Fitting a nanobody to a helical phage protein

This site mixes oily side chains, which favor burial, with charged ones, which need water or a polar partner. A binder must cover the first kind without stranding the second. The site is a mostly helical surface of a phage protein from Lactobacillaceae, possibly a single domain, and the binder is a nanobody. Nothing here is measured: structures and outcomes alike are computed predictions.

Target sequence: MSDDELLLILKTNLGISSTTRDTYLKPLLKSTRDELVNQKGIPVDDVTSEMFLVDLTAFRYRNRGEGVMPRNLAYRLHNLMIHRQGEQSRAASTDGGGD

Starting nanobody: QVQLVESGGGLVQAGGSLRLSCAVSGRTDDIGAMGWFRQAPGKEREFVATILWIVNRALYADSVKGRFTISRDTAKNMVFLQMNSLKIEDTALYYCAVRTGYSFGGLRSKDGYDYWGQGTQVTVSS

The predicted pose of the binder on its target:
């Protein structure tokens, strides 16, 4: 999904129709993506992980980047990390491709 | 309220194709996603495919990837499921579902959907 598509979904989630907040929302989306990729090992390359990125970014926007991750988001993060680990194990054992 | 009507089910030989349709009527101003689920006798309702409503992006169960294609017509409030290369194990009652709102937890879970159709039977014979 393009960054513009993700921003549209994020703004729709937040009820924002104007571009007034884009100078905040775009960096917030990017920093949230970078955290998932660089710190959690989640490449954010499919609809499931992209929608988690949007929902996490929306949570951070509503809470000014503060607060404990809600249980439903923590569960989704955990499942994404487990799925990623399973893909790495399968690729190492079955396809012979790079990991 | 929201009403969903599925159509297009039937009997088909293995390897054949069917196209399911679902029409949504009533209050449709906050559709976030629409999906298809299926239930075989003695099994729980399982995820098949879903499509996001405001962008044209879909996700599929692994068992149907490459064989099934979900599509949408947002102007007519319709969703479709093109089912190709049908297998006997695809036999089930197929349900259309609507997710309202724009948070996206549980897109693969029946609990993530607010309104359901009555289902259309798909039977695949050898």

Numbering is sequential along each chain and follows no antibody scheme. Initially, the binder's CDR2 loop rests on a largely nonpolar patch including target Ile9, Val47 and Met51, while CDR3 shares that patch and reaches target Asn13 and Asp55. Each round mutates the template, meaning the best binder so far.

Round 1. Would glycine 105 to glutamate and leucine 107 to tryptophan be worth keeping?

Prediction: No, binding declines sharply. In the template, binder Gly105 grazes target Asp55 and Arg76, and binder Leu107 rests on target Met51. The variant has no reliable placement. Both side chains grow, so crowding is plausible.

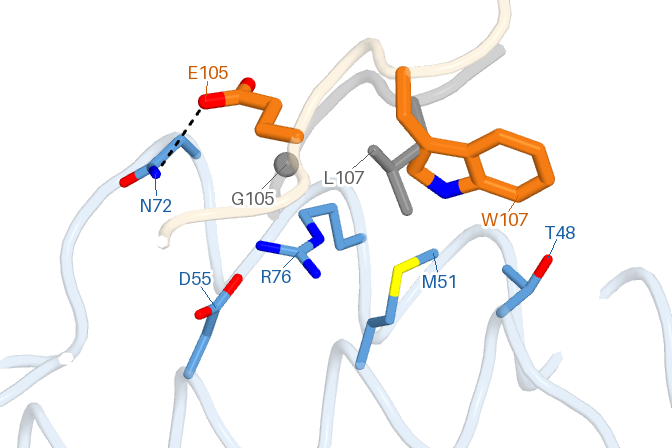
Glycine 105 to glutamate and leucine 107 to tryptophan, old side chains gray and new orange, with target Met51, Asp55 and Arg76 in blue. Each close-up shows one of several predicted models, with close polar atoms joined by dashes; some don't hold up in repeat predictions, and the text doesn't count them.

Round 2. If I introduce serine 103 to asparagine and glycine 105 to tryptophan, does binding go down?

Prediction: Yes, it drops steeply. Both original residues lightly touch target Asp55, and no dependable complex emerges after mutation. Light contact need not mean room for a large ring.

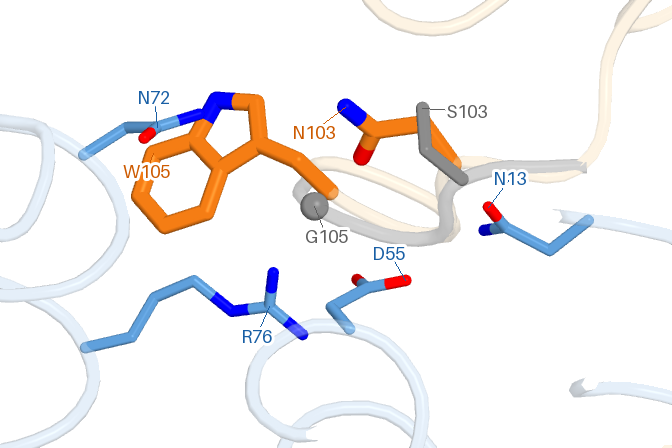
Serine 103 to asparagine and glycine 105 to tryptophan, with target Asn13, Asp55 and Arg76.

Round 3. Is binding diminished with phenylalanine 104 to tyrosine and glycine 105 to arginine?

Prediction: Yes, greatly. Binder Phe104 lies against target Ile9 and Met51 and makes a backbone hydrogen bond with target Asp55. The variant's position is uncertain; burying a hydroxyl or losing glycine could be responsible.

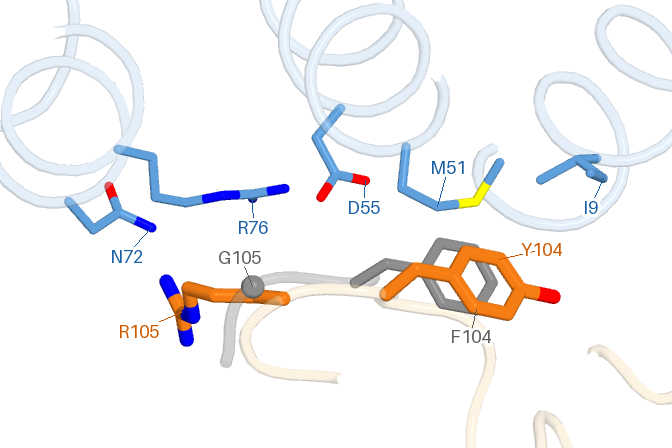
Phenylalanine 104 to tyrosine and glycine 105 to arginine, with target Ile9, Met51 and Asp55.

Round 4. Does phenylalanine 104 to tyrosine with glycine 105 to tyrosine help or hurt?

Prediction: It hurts badly. A neutral residue at binder position 105 also leaves the complex unresolved, so charge alone seems insufficient to explain round 3. Both variants share Tyr104, which remains a suspect.

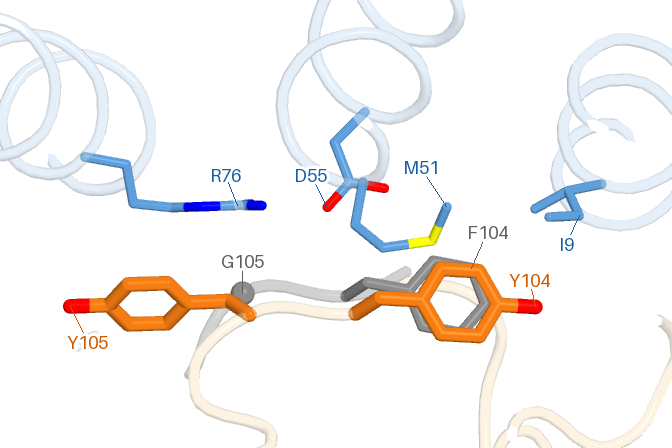
Phenylalanine 104 and glycine 105 each to tyrosine, with target Ile9, Met51 and Asp55.

Round 5. Would valine 55 to asparagine and serine 103 to arginine be worth adopting?

Prediction: No, binding declines severely, with no clear docking position. Binder Val55 originally touches target Glu5 and Ile9. A polar amide may cover that isoleucine poorly, though the long arginine could also interfere.

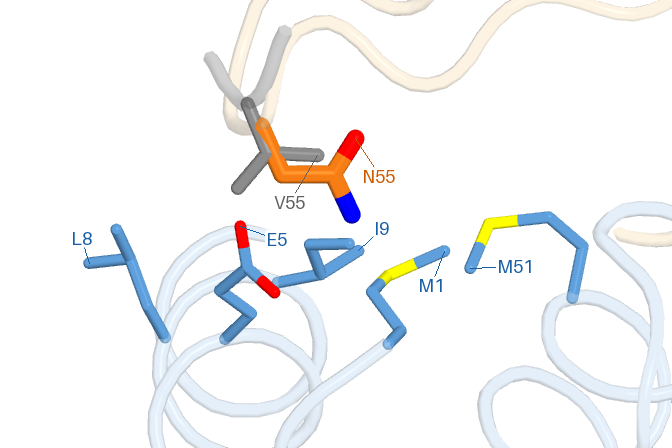
Valine 55 to asparagine, overlaid on the template's pose, with target Glu5 and Ile9.

Round 6. If I change isoleucine 54 to leucine and serine 103 to lysine, does binding fall?

Prediction: Yes, a long way. Binder Ile54 sits against target Ile9 and Thr12; the new contacts cannot be established. Leucine preserves oily character, whereas lysine adds length and charge, making it the likelier cause, though neither is tested alone.

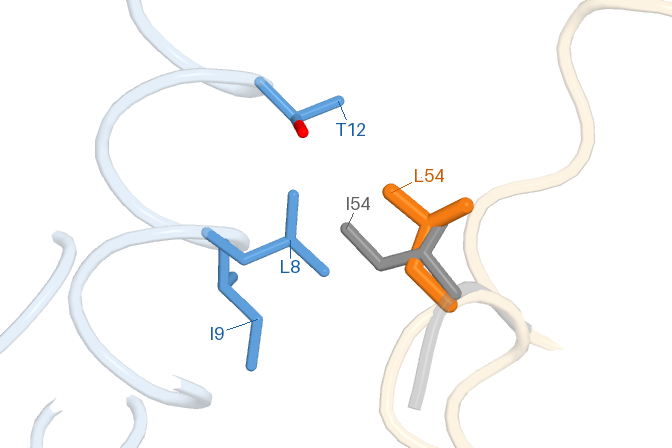
Isoleucine 54 to leucine, overlaid on the template's pose, with target Leu8, Ile9 and Thr12.

Round 7. Is binding diminished with isoleucine 54 to glutamate and glycine 105 to leucine?

Prediction: Yes, heavily, and the variant cannot be placed reliably. Glutamate would bring charge against oily target Ile9, while leucine adds bulk near target Asp55. Either could be costly.

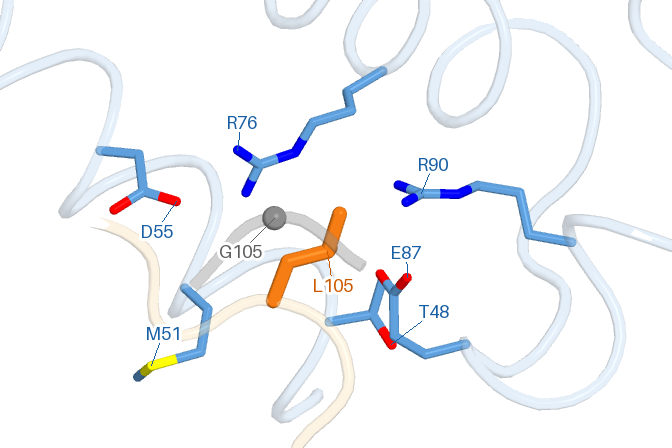
Glycine 105 to leucine, with target Met51, Asp55 and Arg76.

Round 8. Does isoleucine 54 to proline with phenylalanine 104 to leucine help or hurt?

Prediction: It hurts greatly, leaving no convincing arrangement. Both original residues cover target Ile9. Proline restricts the backbone and leucine lacks the broad ring, suggesting that oiliness without suitable shape is insufficient.

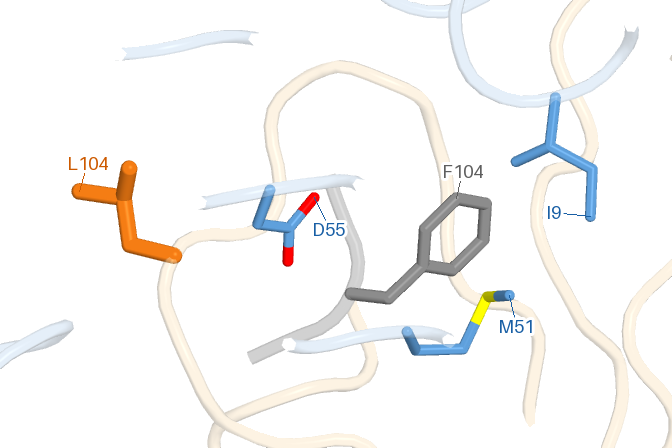
Phenylalanine 104 to leucine, overlaid on the template's pose, with target Ile9, Met51 and Asp55.

Round 9. Would tyrosine 102 to leucine and leucine 107 to glutamate be worth keeping?

Prediction: No, binding weakens drastically. Binder Tyr102 contacts target Thr12 and Asn13, with a backbone hydrogen bond to the latter. The variant's contacts are unknown, but losing that ring or placing charge against target Met51 could explain the decline.

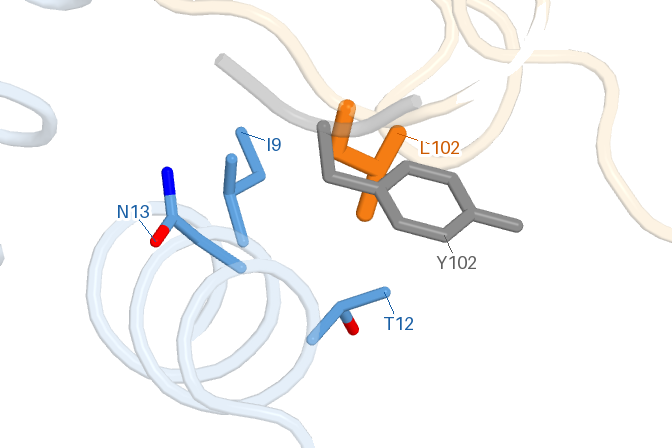
Tyrosine 102 to leucine, overlaid on the template's pose, with target Thr12 and Asn13.

Round 10. If I introduce arginine 57 to lysine and glycine 105 to tyrosine, does binding go down?

Prediction: Yes, sharply, with no trustworthy placement. Binder Arg57 lies along target Met1 and Val47 and forms a salt bridge with target Glu50. Lysine keeps the charge but changes its geometry; replacing glycine may also contribute.

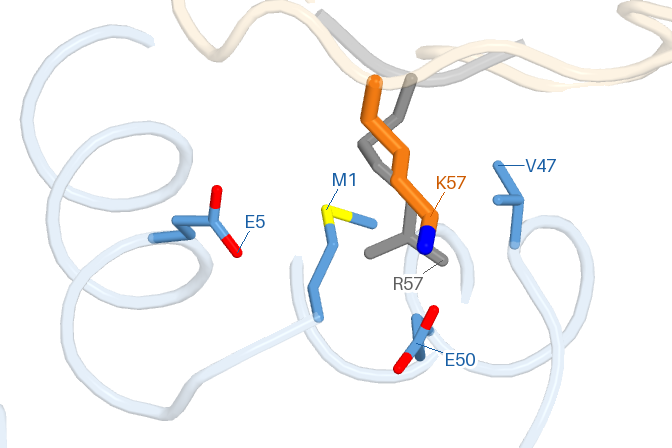
Arginine 57 to lysine, with target Met1, Val47 and Glu50.

Round 11. Is binding diminished with arginine 99 to histidine and serine 103 to asparagine?

Prediction: Yes, though less severely than in earlier rounds. Binder position 99 has no consistent target contact before or after, and Asn103 brushes target Asn13 and Asp55 just as serine does. The contacts do not explain this loss.

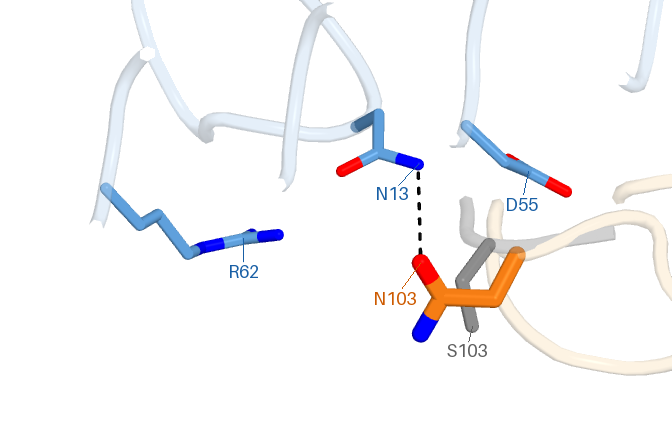
Serine 103 to asparagine, with target Asn13, Asp55 and Arg62.

Round 12. Does leucine 52 to isoleucine with arginine 57 to leucine help or hurt?

Prediction: It hurts badly, and the binder's position becomes uncertain. Binder Leu57 cannot form the salt bridge to target Glu50, and different branching at binder position 52 might disturb its fit against target Met51.

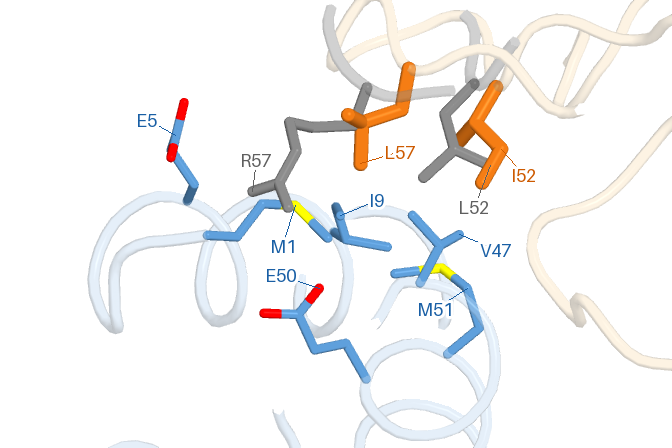
Leucine 52 to isoleucine and arginine 57 to leucine, with target Val47, Glu50 and Met51.

Round 13. Would serine 103 to alanine and glycine 105 to lysine be worth adopting?

Prediction: No, binding declines steeply. Lysine might seem suited to target Asp55, but target Arg76 is also nearby, and no reliable complex results. The loop may need glycine's small size or backbone freedom.

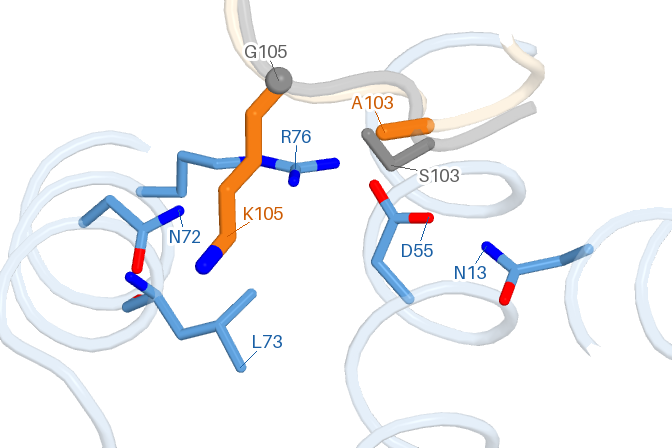
Serine 103 to alanine and glycine 105 to lysine, overlaid on the template's pose, with target Asp55 and Arg76.

Round 14. If I change isoleucine 54 to leucine and arginine 108 to glutamate, does binding fall?

Prediction: No, it rises, and both mutations enter the template. Binder Leu54 retains contact with target Ile9 and Thr12, Glu108 grazes target Thr48 as arginine does, and binder Val55 gains contact with target Met1. Adjusted packing or the charge reversal could be responsible. The result also strengthens suspicion of Lys103 in round 6.

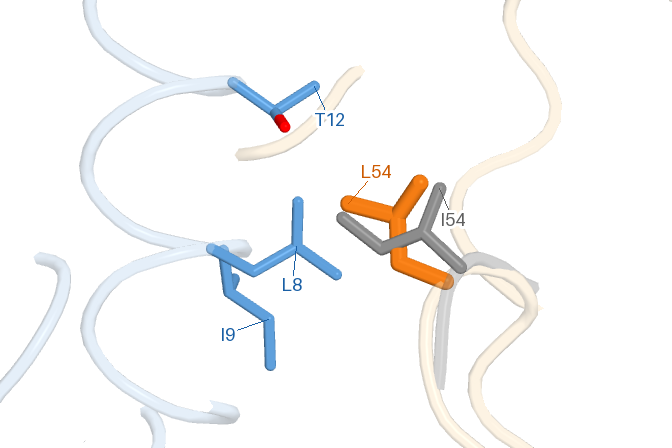
Isoleucine 54 to leucine, with target Leu8, Ile9 and Thr12.

Round 15. Is binding diminished with arginine 57 to tyrosine and tyrosine 102 to asparagine?

Prediction: Yes, far below the new template, with no dependable placement. The mutations remove the charge paired with target Glu50 and the ring against target Thr12 and Asn13, possibly loosening both loops.

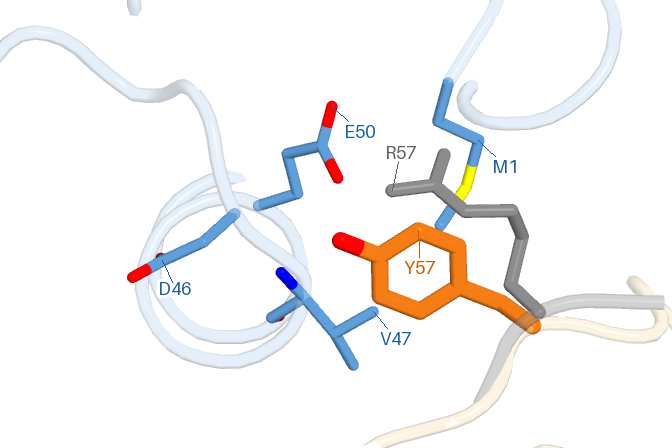
Arginine 57 to tyrosine, overlaid on the template's pose, with target Met1, Val47 and Glu50.

Round 16. Does leucine 54 to tyrosine with glycine 105 to tyrosine help or hurt?

Prediction: It hurts severely, leaving the interface undefined. One ring may crowd target Ile9 and Thr12, where leucine fits, and the other target Asp55 and Arg76.

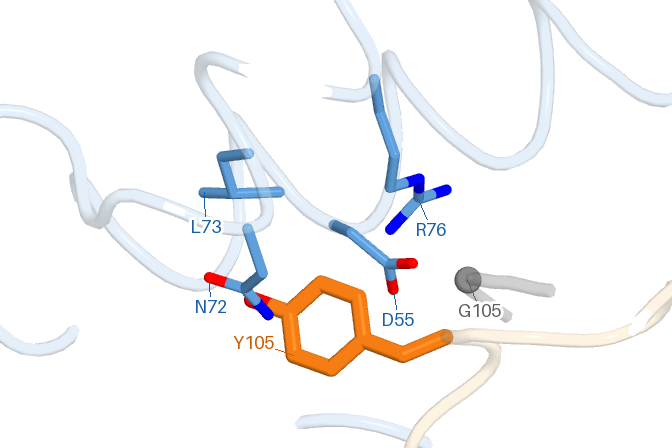
Glycine 105 to tyrosine, with target Asp55, Leu73 and Arg76.

Round 17. Would aspartate 30 to asparagine and serine 103 to isoleucine be worth keeping?

Prediction: Yes, binding improves, and both join the template. Binder position 30, in CDR1, has no consistent target contact either way. Ile103 still brushes target Asp55 but no longer Asn13. Elsewhere, binder Leu52 gains target Met1 and Val47, and binder Leu54 gains target Leu8, while binder Tyr102 loses its contacts with target Thr12 and Asn13, including the hydrogen bond. A rearrangement with broader nonpolar packing may explain the gain, but neither mutation can be credited alone.

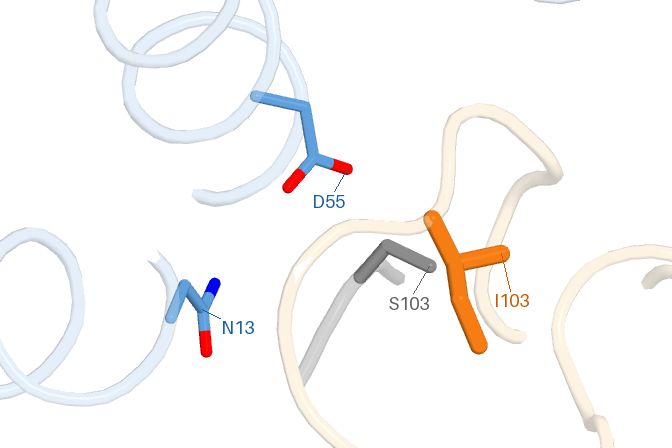
Serine 103 to isoleucine, with target Asn13 and Asp55.

The best design overall carries aspartate 30 to asparagine, isoleucine 54 to leucine, serine 103 to isoleucine and arginine 108 to glutamate. It is predicted to bind far better than the start, with moderate confidence in its modelled interface.

Final sequence: QVQLVESGGGLVQAGGSLRLSCAVSGRTDNIGAMGWFRQAPGKEREFVATILWLVNRALYADSVKGRFTISRDTAKNMVFLQMNSLKIEDTALYYCAVRTGYIFGGLESKDGYDYWGQGTQVTVSS

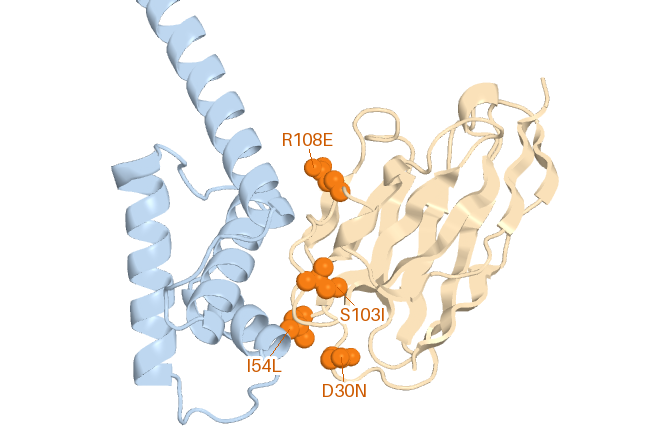
The final complex, with the target pale blue, the binder pale orange and the mutated side chains as orange spheres.

For this target, the predictions favor medium-sized aliphatic side chains in CDR2. In the final model, binder Leu52 covers target Met1, Val47 and Met51; Leu54 covers target Leu8, Ile9 and Thr12; and Val55 meets target Met1, Glu5 and Ile9. Binder Leu59 and Arg57 rest on target Val47, although the salt bridge to target Glu50 is no longer evident.

In CDR3, they favor aromatic rings at 102 and 104, glycine at 105 and leucine at 107, against target Met51. Both rings end with new partners: Tyr102 meets target Leu14, Ala58, Phe59 and Arg62, and Phe104 meets target Phe59, Pro70 and Leu73. Binder Phe104 and Gly105 make backbone hydrogen bonds with target Arg76, and binder Asp111 hydrogen-bonds to target Asn72. Binder Arg99 forms a salt bridge with target Asp55, despite the like charge of target Arg76 nearby.

The predictions discourage replacing binder Gly105 with anything bulky, putting positive charge at 103, bringing polar or charged groups into the oily contacts, and exchanging Arg57 or either ring. Because every round changes two residues, these preferences are inferences from pairs, with the most repeated support for keeping Gly105.